# Designing a minibinder for an IS110 family transposase

The target is an IS110 family transposase sequence from Rhabdochlamydia.

Target sequence: MKHYIGLDVSMKRTFICVLNEQGKIVHEGSEKTDPDLLADDFSKRDFQEIVVGFESGCLSHYLVTGFRKRAIDPLCMDARKLSTILALKINKTDKNDARGIAEALRSGMYTSLISN

Starting binder: MINFDEEVLNKVIKIAKENGLDDVADFVKNSDDDFFKIVLASSVQNIIDYPGDEEDVEEYVDEVREDYSEKYVEHIKLIAKAVLKELQ

Predicted structure:
């Protein structure tokens, strides 16, 4: 069963929202913006298959590199296009931004900036 | 493994020197703020991998401005523009 993990990344803290395949929120939280701590947080919840994503920003390379060392290949979404999608569908707050990102992952409504 | 940022950071310093930004290179090299070095290295490598345009650079600068003083912001802006220019 896939779980969609949307990350609302800030310099110091990252807000986390996890949706199941039905779009139900199964977890919300925050963690220090550190790929090892975030990956540790994901592993606490025995998810079989995860899809992790966040919008492009100054820390994108840092997070992608760190997640890949933890066998997680995240999706980094074009922030400008994602902002338009979120404005049309979901109210913007810190929690709503993470939820909106998870919904974009679940629905496939994004443009990825990360290549292999 | 903690030193991926050192390779990118050395690349940043080299680009700064090659573009006549020796004072920026020295600022980065001598900074005690390890997280700033991570932010800078990440921003620069992201521009190298996905160049975009000057508007994308300004968005990175705006993110940094939320947590860093104008001196730090200006240094990132100068090096990011130099990187973008070399990719053209």
């Amino acid at each position: 069963m896939k779980h969609y993990i949307g990350l609302d990344v800030s310099m110091k803290r990252t807000f986390i929202c996890v949706l199941n395949e039905q779009g139900k929120i199964v977890h919300e939280g925050s963690e220090k913006t550190d790929p090892d701590l975030l990956a540790d947080d994901f592993s606490k919840r025995d998810f079989q298959e995860i899809v992790v994503g966040f919008e492009s920003g100054c820390l994108s390379h840092y997070l992608v590199t760190g997640f890949r060392k933890r066998a997680i290949d995240p999706l980094c979404m074009d922030a400008r296009k994602l902002s338009t999608i979120l404005a049309l569908k979901i109210n913007k707050t810190d929690k709503n931004d993470a939820r909106g990102i998870a919904e974009a992952l679940r629905s496939g409504m994004y443009t990825s900036l990360i290549s292999n | 493994m903690i030193n991926f940022d050192e390779e990118v950071l050395n690349k940043v310093i080299k680009i700064a020197k090659e573009n006549g930004l020796d004072d920026v290179a020295d600022f980065v090299k001598n900074s005690d703020d390890d997280f700033f070095k991570i932010v800078l290295a990440s921003s620069v490598q992201n521009i190298i991998d996905y160049p975009g345009d000057e508007e994308d650079v300004e968005e990175y600068v705006d993110e940094v401005r939320e947590d860093y003083s104008e001196k730090y912001v200006e240094h990132i802006k100068l090096i990011a523009k130099a990187v973008l220019k070399e990719l053209q």

Nothing here is measured in a lab: every structure and outcome is a computed prediction.

## S43D

Binder S43, in helix 3, shares a backbone hydrogen bond with target C58. What does S43D do to binding?

It weakens predicted binding, and the complex can no longer be modelled reliably. Aspartate has the same backbone, so the likely problem is a charged side chain so near the target.

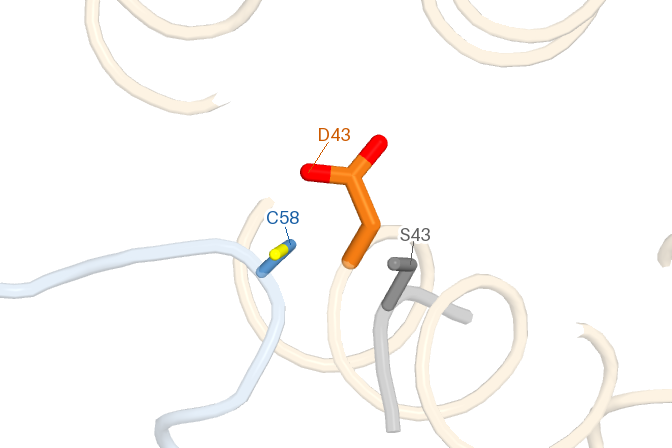
S43D beside target C58, with the old side chain gray, the new one orange and target residues blue. The close-ups each come from a single predicted structure, whose polar contacts are dashed; the text goes by what most predictions agree on, which may be fewer bonds.

## F35L+I38A+S43A

Along binder helix 3, F35 rests on target M11 and L59, I38 meets target Y62, and S43 bonds to target C58. Would you keep F35L+I38A+S43A or drop it?

Drop it: predicted binding suffers and the binder's placement becomes uncertain. Smaller side chains may leave hydrophobic gaps, though no one mutation can be blamed.

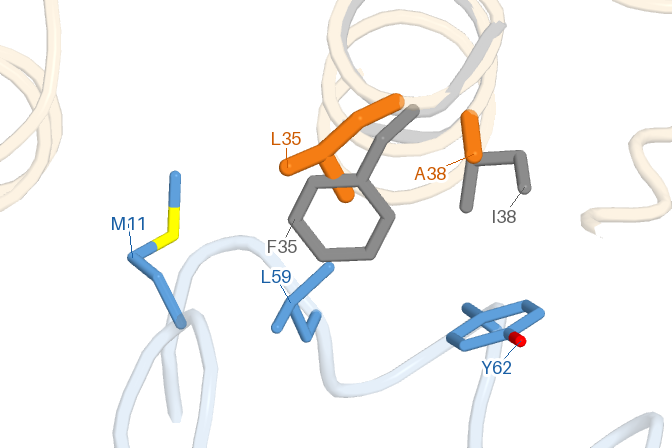
F35L and I38A laid onto the parent's pose, with target M11, L59 and Y62.

## F4H+Y60F+D67S

Binder F4, in a loop, touches target H61 and Y62. In helix 4, Y60 covers target G57 and C58, and D67 meets target M11. Where does F4H+Y60F+D67S stand against the parent sequence, our best design so far?

It is about level in predicted binding, so the parent stays. H4 has no lasting target contact, F60 retains only C58, and S67 still meets M11. The lost contacts may matter little, or the effects may cancel.

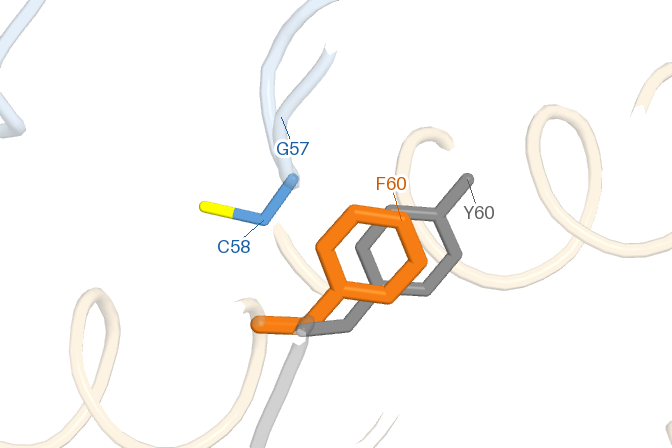
Y60F beside target G57 and C58.

## N46T+D49Y+D56T

In binder helix 3, N46 grazes target G57, S60 and H61, and D49 grazes H61. In helix 4, D56 forms a salt bridge with target R80. Does N46T+D49Y+D56T tend to improve or spoil binding?

It improves predicted binding and becomes the parent sequence. T46 hydrogen-bonds to the H61 backbone, Y49 lies against H61, and T56 hydrogen-bonds to R80. A firmer grip around H61 may outweigh the losses, including binder S42's bond to that residue, but the three mutations share the credit.

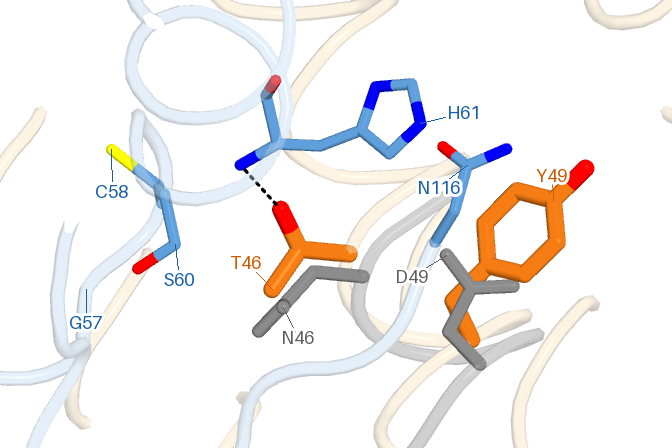
N46T and D49Y near target G57, S60, H61 and N116.

## E55A

Binder E55, in helix 4, lies against target R80 and forms a salt bridge with it. How does E55A affect the bound state?

It is predicted to destabilise it, leaving no dependable arrangement. Alanine probably lacks both the reach and the polar tip needed to engage the arginine.

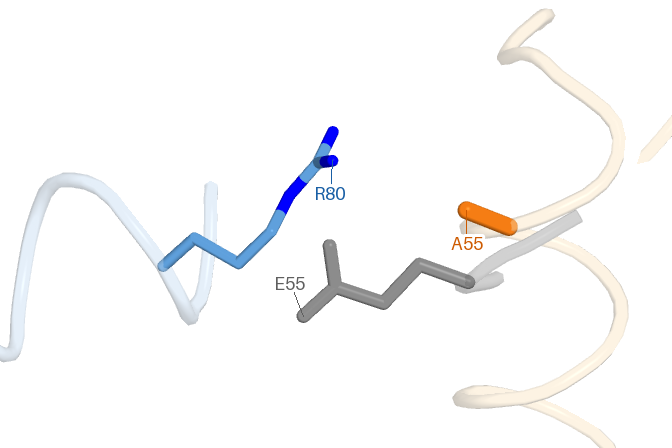
E55A beside target R80.

## I38T

Binder I38 sits against the ring of target Y62. Does I38T gain or lose affinity?

It loses a great deal of predicted affinity, with no trustworthy binding mode. Threonine keeps the branching but is smaller and polar, which probably suits this aromatic neighbour poorly.

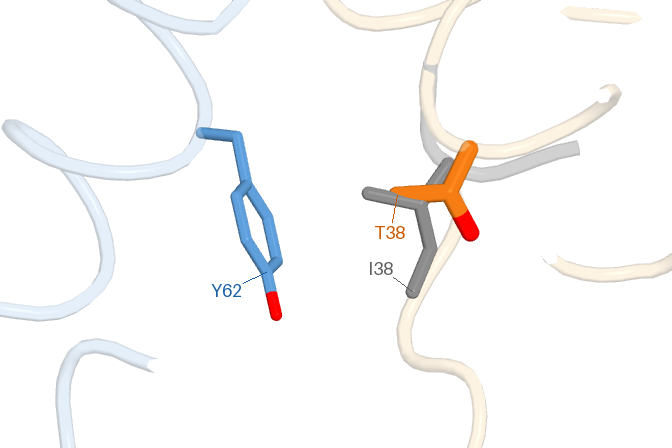
I38T beside target Y62.

## Y60H

Binder Y60 covers the target loop at G57 and C58. What does Y60H do to binding?

It strengthens predicted binding and is carried forward. H60 touches the same residues, while binder T46 gains contact with target S60. A compact, polar ring may fit better here, although the contacts alone do not show why.

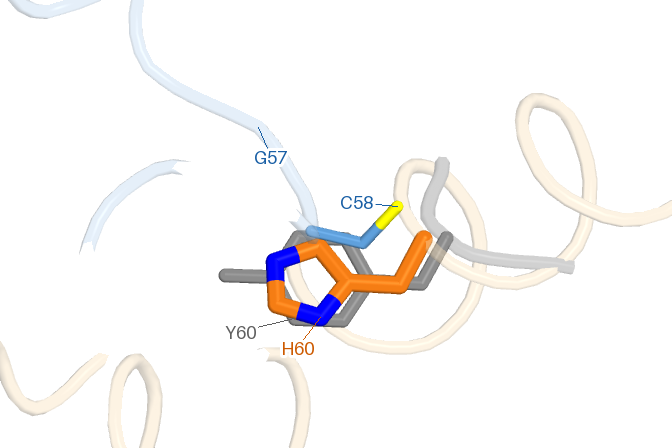
Y60H beside target G57 and C58.

## I38M+S43A+Y50V

Binder I38 meets target Y62, S43 bonds to target C58, and the loop residue Y50 spreads over target L113, I114 and S115. Is I38M+S43A+Y50V one to keep or drop?

Drop it, as predicted binding suffers badly and the complex is poorly defined. Valine probably cannot cover what tyrosine does, but the other mutations could equally be responsible.

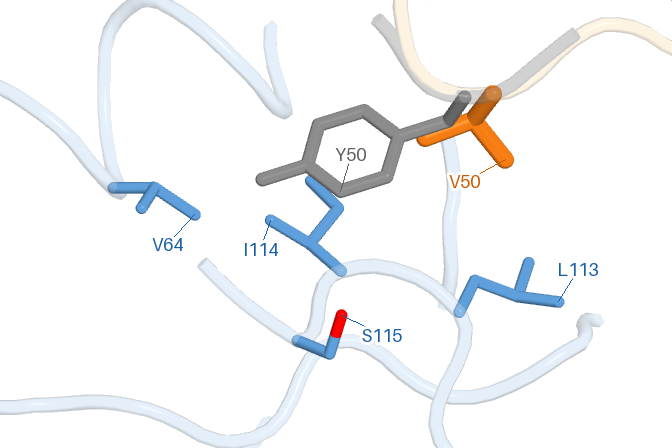
Y50V near target V64, L113, I114 and S115.

## S43T

Binder S43 still holds target C58 backbone to backbone. Where does S43T stand against the parent sequence?

It falls far behind in predicted binding and has no reliable placement. Since threonine keeps the hydroxyl, its extra methyl may crowd the interface or disturb the helix. Together with S43D, this suggests a tight spot.

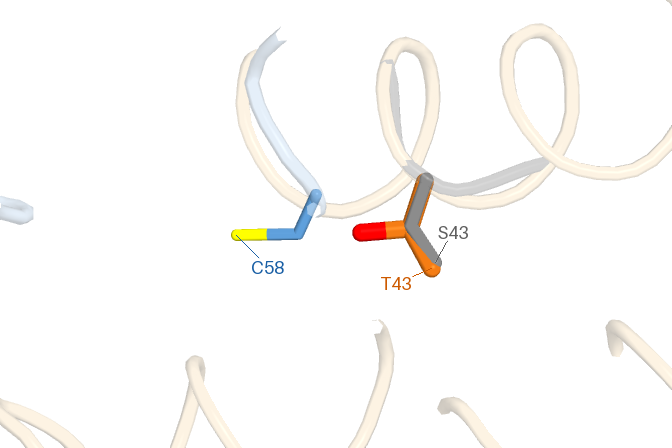
S43T beside target C58.

## V64M

Binder V64, in helix 4, touches target M11. Is V64M likely to improve or spoil binding?

It spoils predicted binding severely, leaving the bound structure in doubt. Both residues are hydrophobic, so methionine's length or shape is the likelier problem.

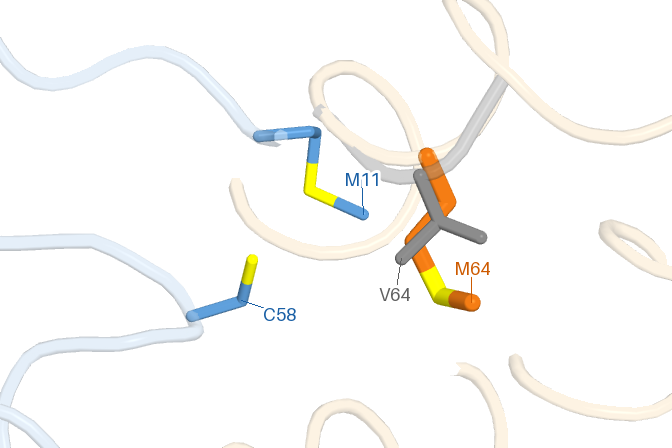
V64M near target M11 and C58.

## S43K+Y49D+D67M

Besides S43's bond to target C58, binder Y49 meets target H61 and shares a backbone hydrogen bond with target N116. Binder D67 touches target M11 and K12. How does S43K+Y49D+D67M affect the bound state?

It is strongly destabilised in the prediction, with no clear arrangement. Lysine may crowd position 43, while the other mutations remove a ring beside H61 and an acid near K12. These effects cannot be separated.

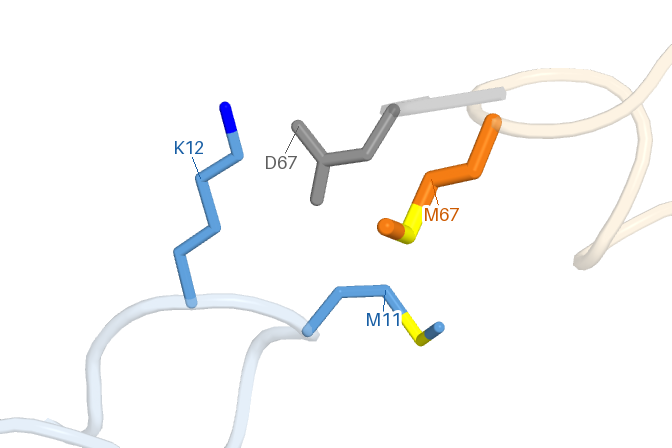
D67M beside target M11 and K12.

## V8A+D22T+E55Q

Binder V8 and D22, in helices 1 and 2, have no lasting target contact, while E55 pairs with target R80. Does V8A+D22T+E55Q gain or lose affinity?

It gains predicted affinity and becomes the parent sequence. Q55 lies against R80 and hydrogen-bonds to it, and binder N3 gains a hydrogen bond to target D36. Set beside E55A, this suggests that reach and hydrogen bonding matter more than charge. A8 and T22 remain off the interface but may contribute indirectly.

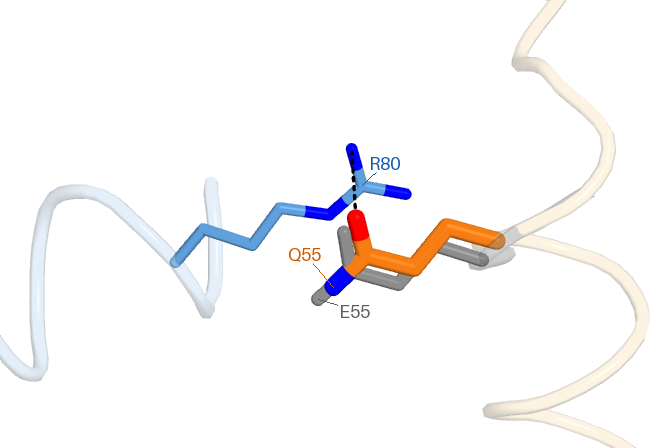
E55Q beside target R80.

## E59L

Binder E59, in helix 4, also forms a salt bridge with target R80. What does E59L do to binding?

It strengthens predicted binding and is carried forward. The new leucine only brushes target S56, G57 and A79. Binder F35 and Y68 regain contact with target L59 and M11 respectively, while the hydrogen bonds from binder N3 and T56 disappear. Leucine may steady the helix or let the binder settle differently; its own contacts explain little.

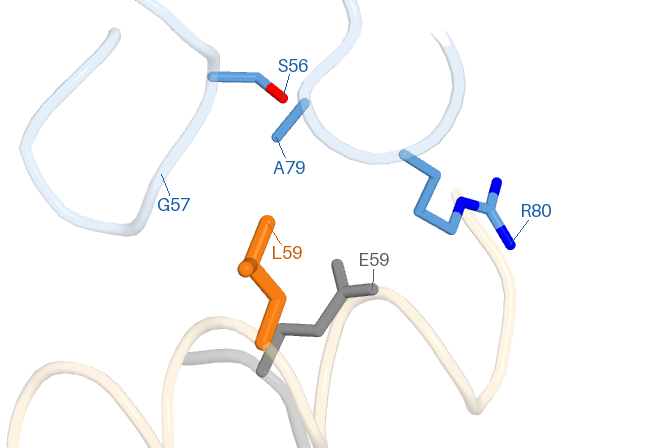
E59L near target S56, G57, A79 and R80.

## N19H+A41S+I48V

Binder N19, in helix 1, and A41, in helix 3, have no regular target partner. The backbone of I48 hydrogen-bonds to target N116. Would you keep N19H+A41S+I48V?

No: predicted binding suffers greatly, and the binder's position is unresolved. Valine could make the same backbone bond, so the contacts offer no explanation. The binder's own fold may be disturbed.

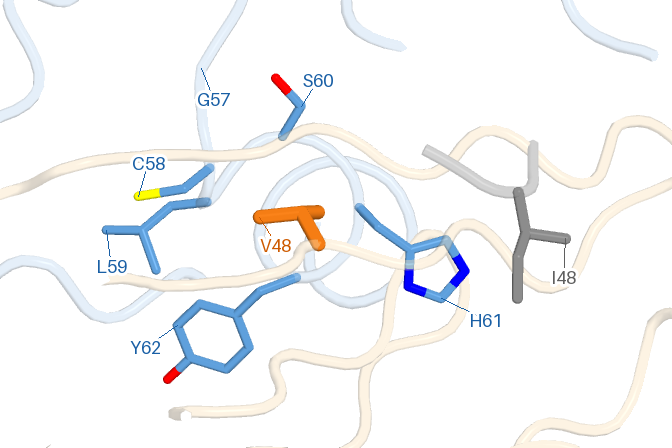
I48V laid onto the parent's pose, with target G57 through Y62.

## M1G+E18K+Q45G

Binder M1, at the chain's start, and E18, in helix 1, stay off the interface. Q45, in helix 3, rests against target H61. Where does M1G+E18K+Q45G stand against the parent sequence?

It is predicted to lie far behind, without a credible bound structure. Glycine removes the side chain facing H61 and tends to loosen helices, making Q45G a plausible but unproven cause.

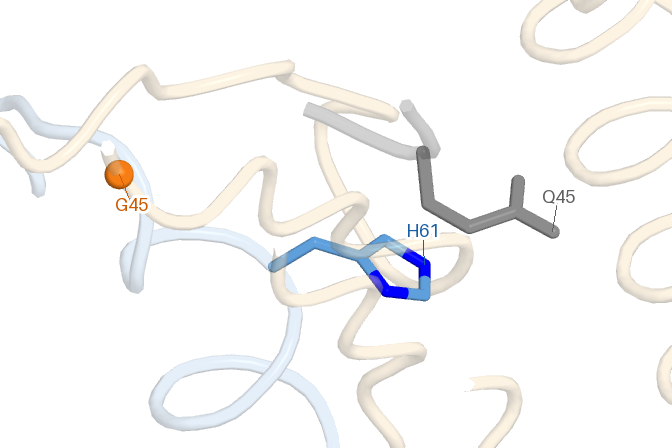
Q45G laid onto the parent's pose, with target H61.

## I38L+D53S+L59A

Binder I38 meets target Y62, the loop residue D53 forms a salt bridge with target R80, and binder L59 brushes target S56, G57 and A79. Does I38L+D53S+L59A improve or spoil binding?

It spoils predicted binding greatly. L38 still meets Y62, but S53 only grazes target L113 and A59 loses touch with the target. Despite new contacts elsewhere, binder S42 stops resting on Y62 and Q55 stops resting on R80. A looser hold on R80 may be part of the cost.

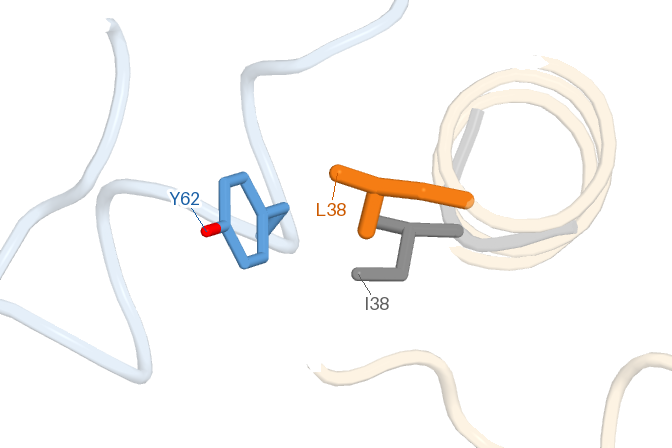
I38L beside target Y62.

## S42L+Y49L+L59H

Binder S42, in helix 3, hydrogen-bonds to the backbones of target C58 and Y62 and nestles against target L59 and Y62. Binder Y49 engages target H61 and N116, and binder L59 lightly touches the target near G57. What impact does S42L+Y49L+L59H have on the bound state?

The prediction is a large destabilisation, with no convincing placement. Leucine at 42 adds bulk and removes a hydroxyl, a likely mismatch, though it is not tested alone.

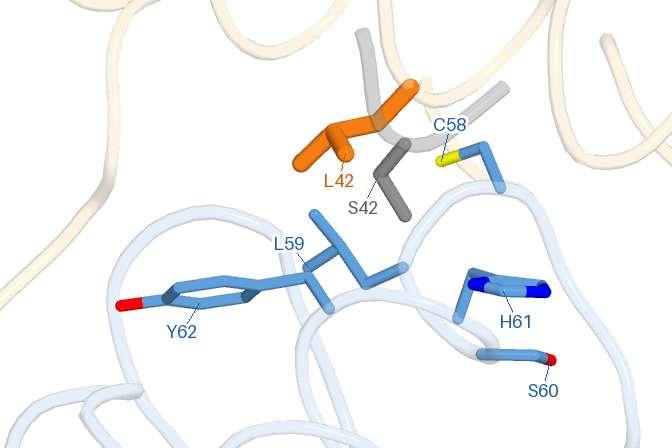
S42L near target C58, L59, S60, H61 and Y62.

## V44A

Binder V44, in helix 3, makes no consistent target contact. Does V44A gain or lose affinity?

It loses predicted affinity. A44 is also off the interface, yet binder Y68 loses contact with target M11. Valine may support the internal packing that positions the binding surface.

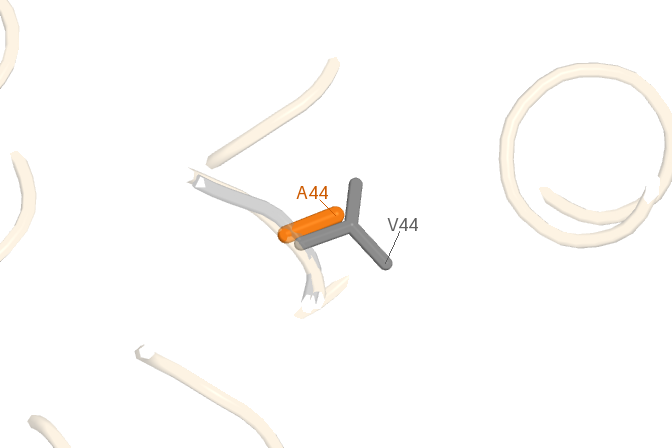
V44A, with no target residue close enough to be drawn.

## D53K+Q55M+H60Y

Binder D53 and Q55 both engage target R80, and H60 covers target G57 and C58. What does D53K+Q55M+H60Y do to binding?

It sharply weakens predicted binding and leaves the complex uncertain. Lysine may repel R80, methionine lacks glutamine's hydrogen-bonding amide, and tyrosine undoes an earlier gain. Any of these could contribute.

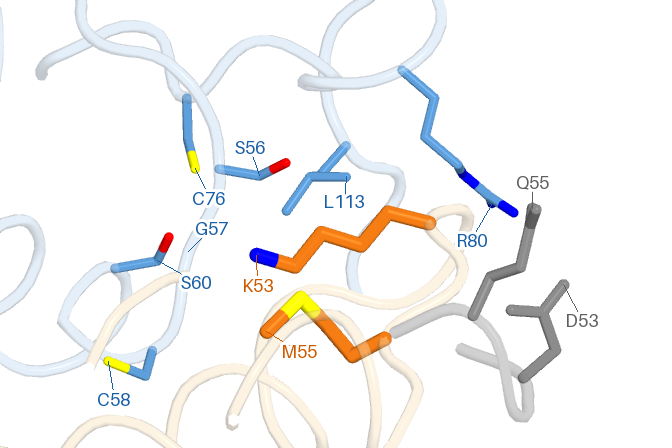
D53K and Q55M laid onto the parent's pose, near target G57, C58, R80 and L113.

## What this target wants from a binder

The best design carries V8A+D22T+N46T+D49Y+E55Q+D56T+E59L+Y60H. Its interface is modelled with confidence, and its predicted binding is far better than the starting binder's.

Final binder: MINFDEEALNKVIKIAKENGLTDVADFVKNSDDDFFKIVLASSVQTIIYYPGDEQTVELHVDEVREDYSEKYVEHIKLIAKAVLKELQ

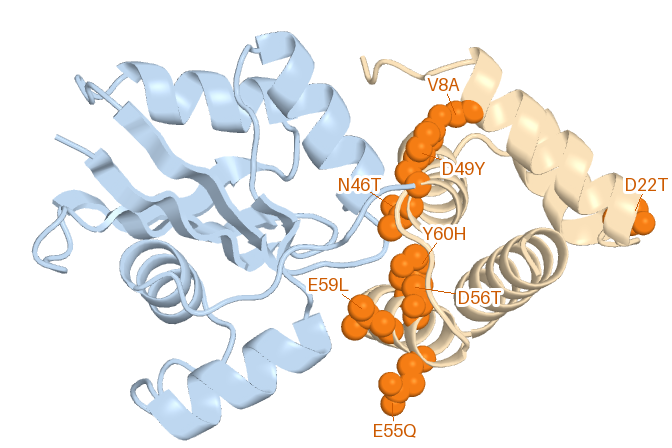
The final complex, with the target pale blue, the binder pale orange and the side chains that differ from the start as orange spheres.

The predictions favor a binder whose helix 3 lies close along target C58 to Y62. Small serines suit binder positions 42 and 43, with the firmest evidence at 43. Hydrophobic F35, I38 and V39 cover target M11, L59 and Y62, while Q45, T46 and Y49 surround target H61. The backbones of binder I48 and Y49 hold target N116, and the ring of Y50 covers target L113 and S115.

On helix 4, the predictions favor histidine at binder position 60, beside E63 over target G57 and C58, with D67 and the adjoining Y68 against target M11. Target R80 appears well served by an acid at binder 53 and a long, hydrogen-bonding side chain at 55. At binder 59, leucine is preferred to another acid.

The predictions argue against added bulk or charge at binder 43, a small polar residue at 38, alanine at 55 and methionine at 64. They also discourage trimming V44, which seems to matter without touching the target.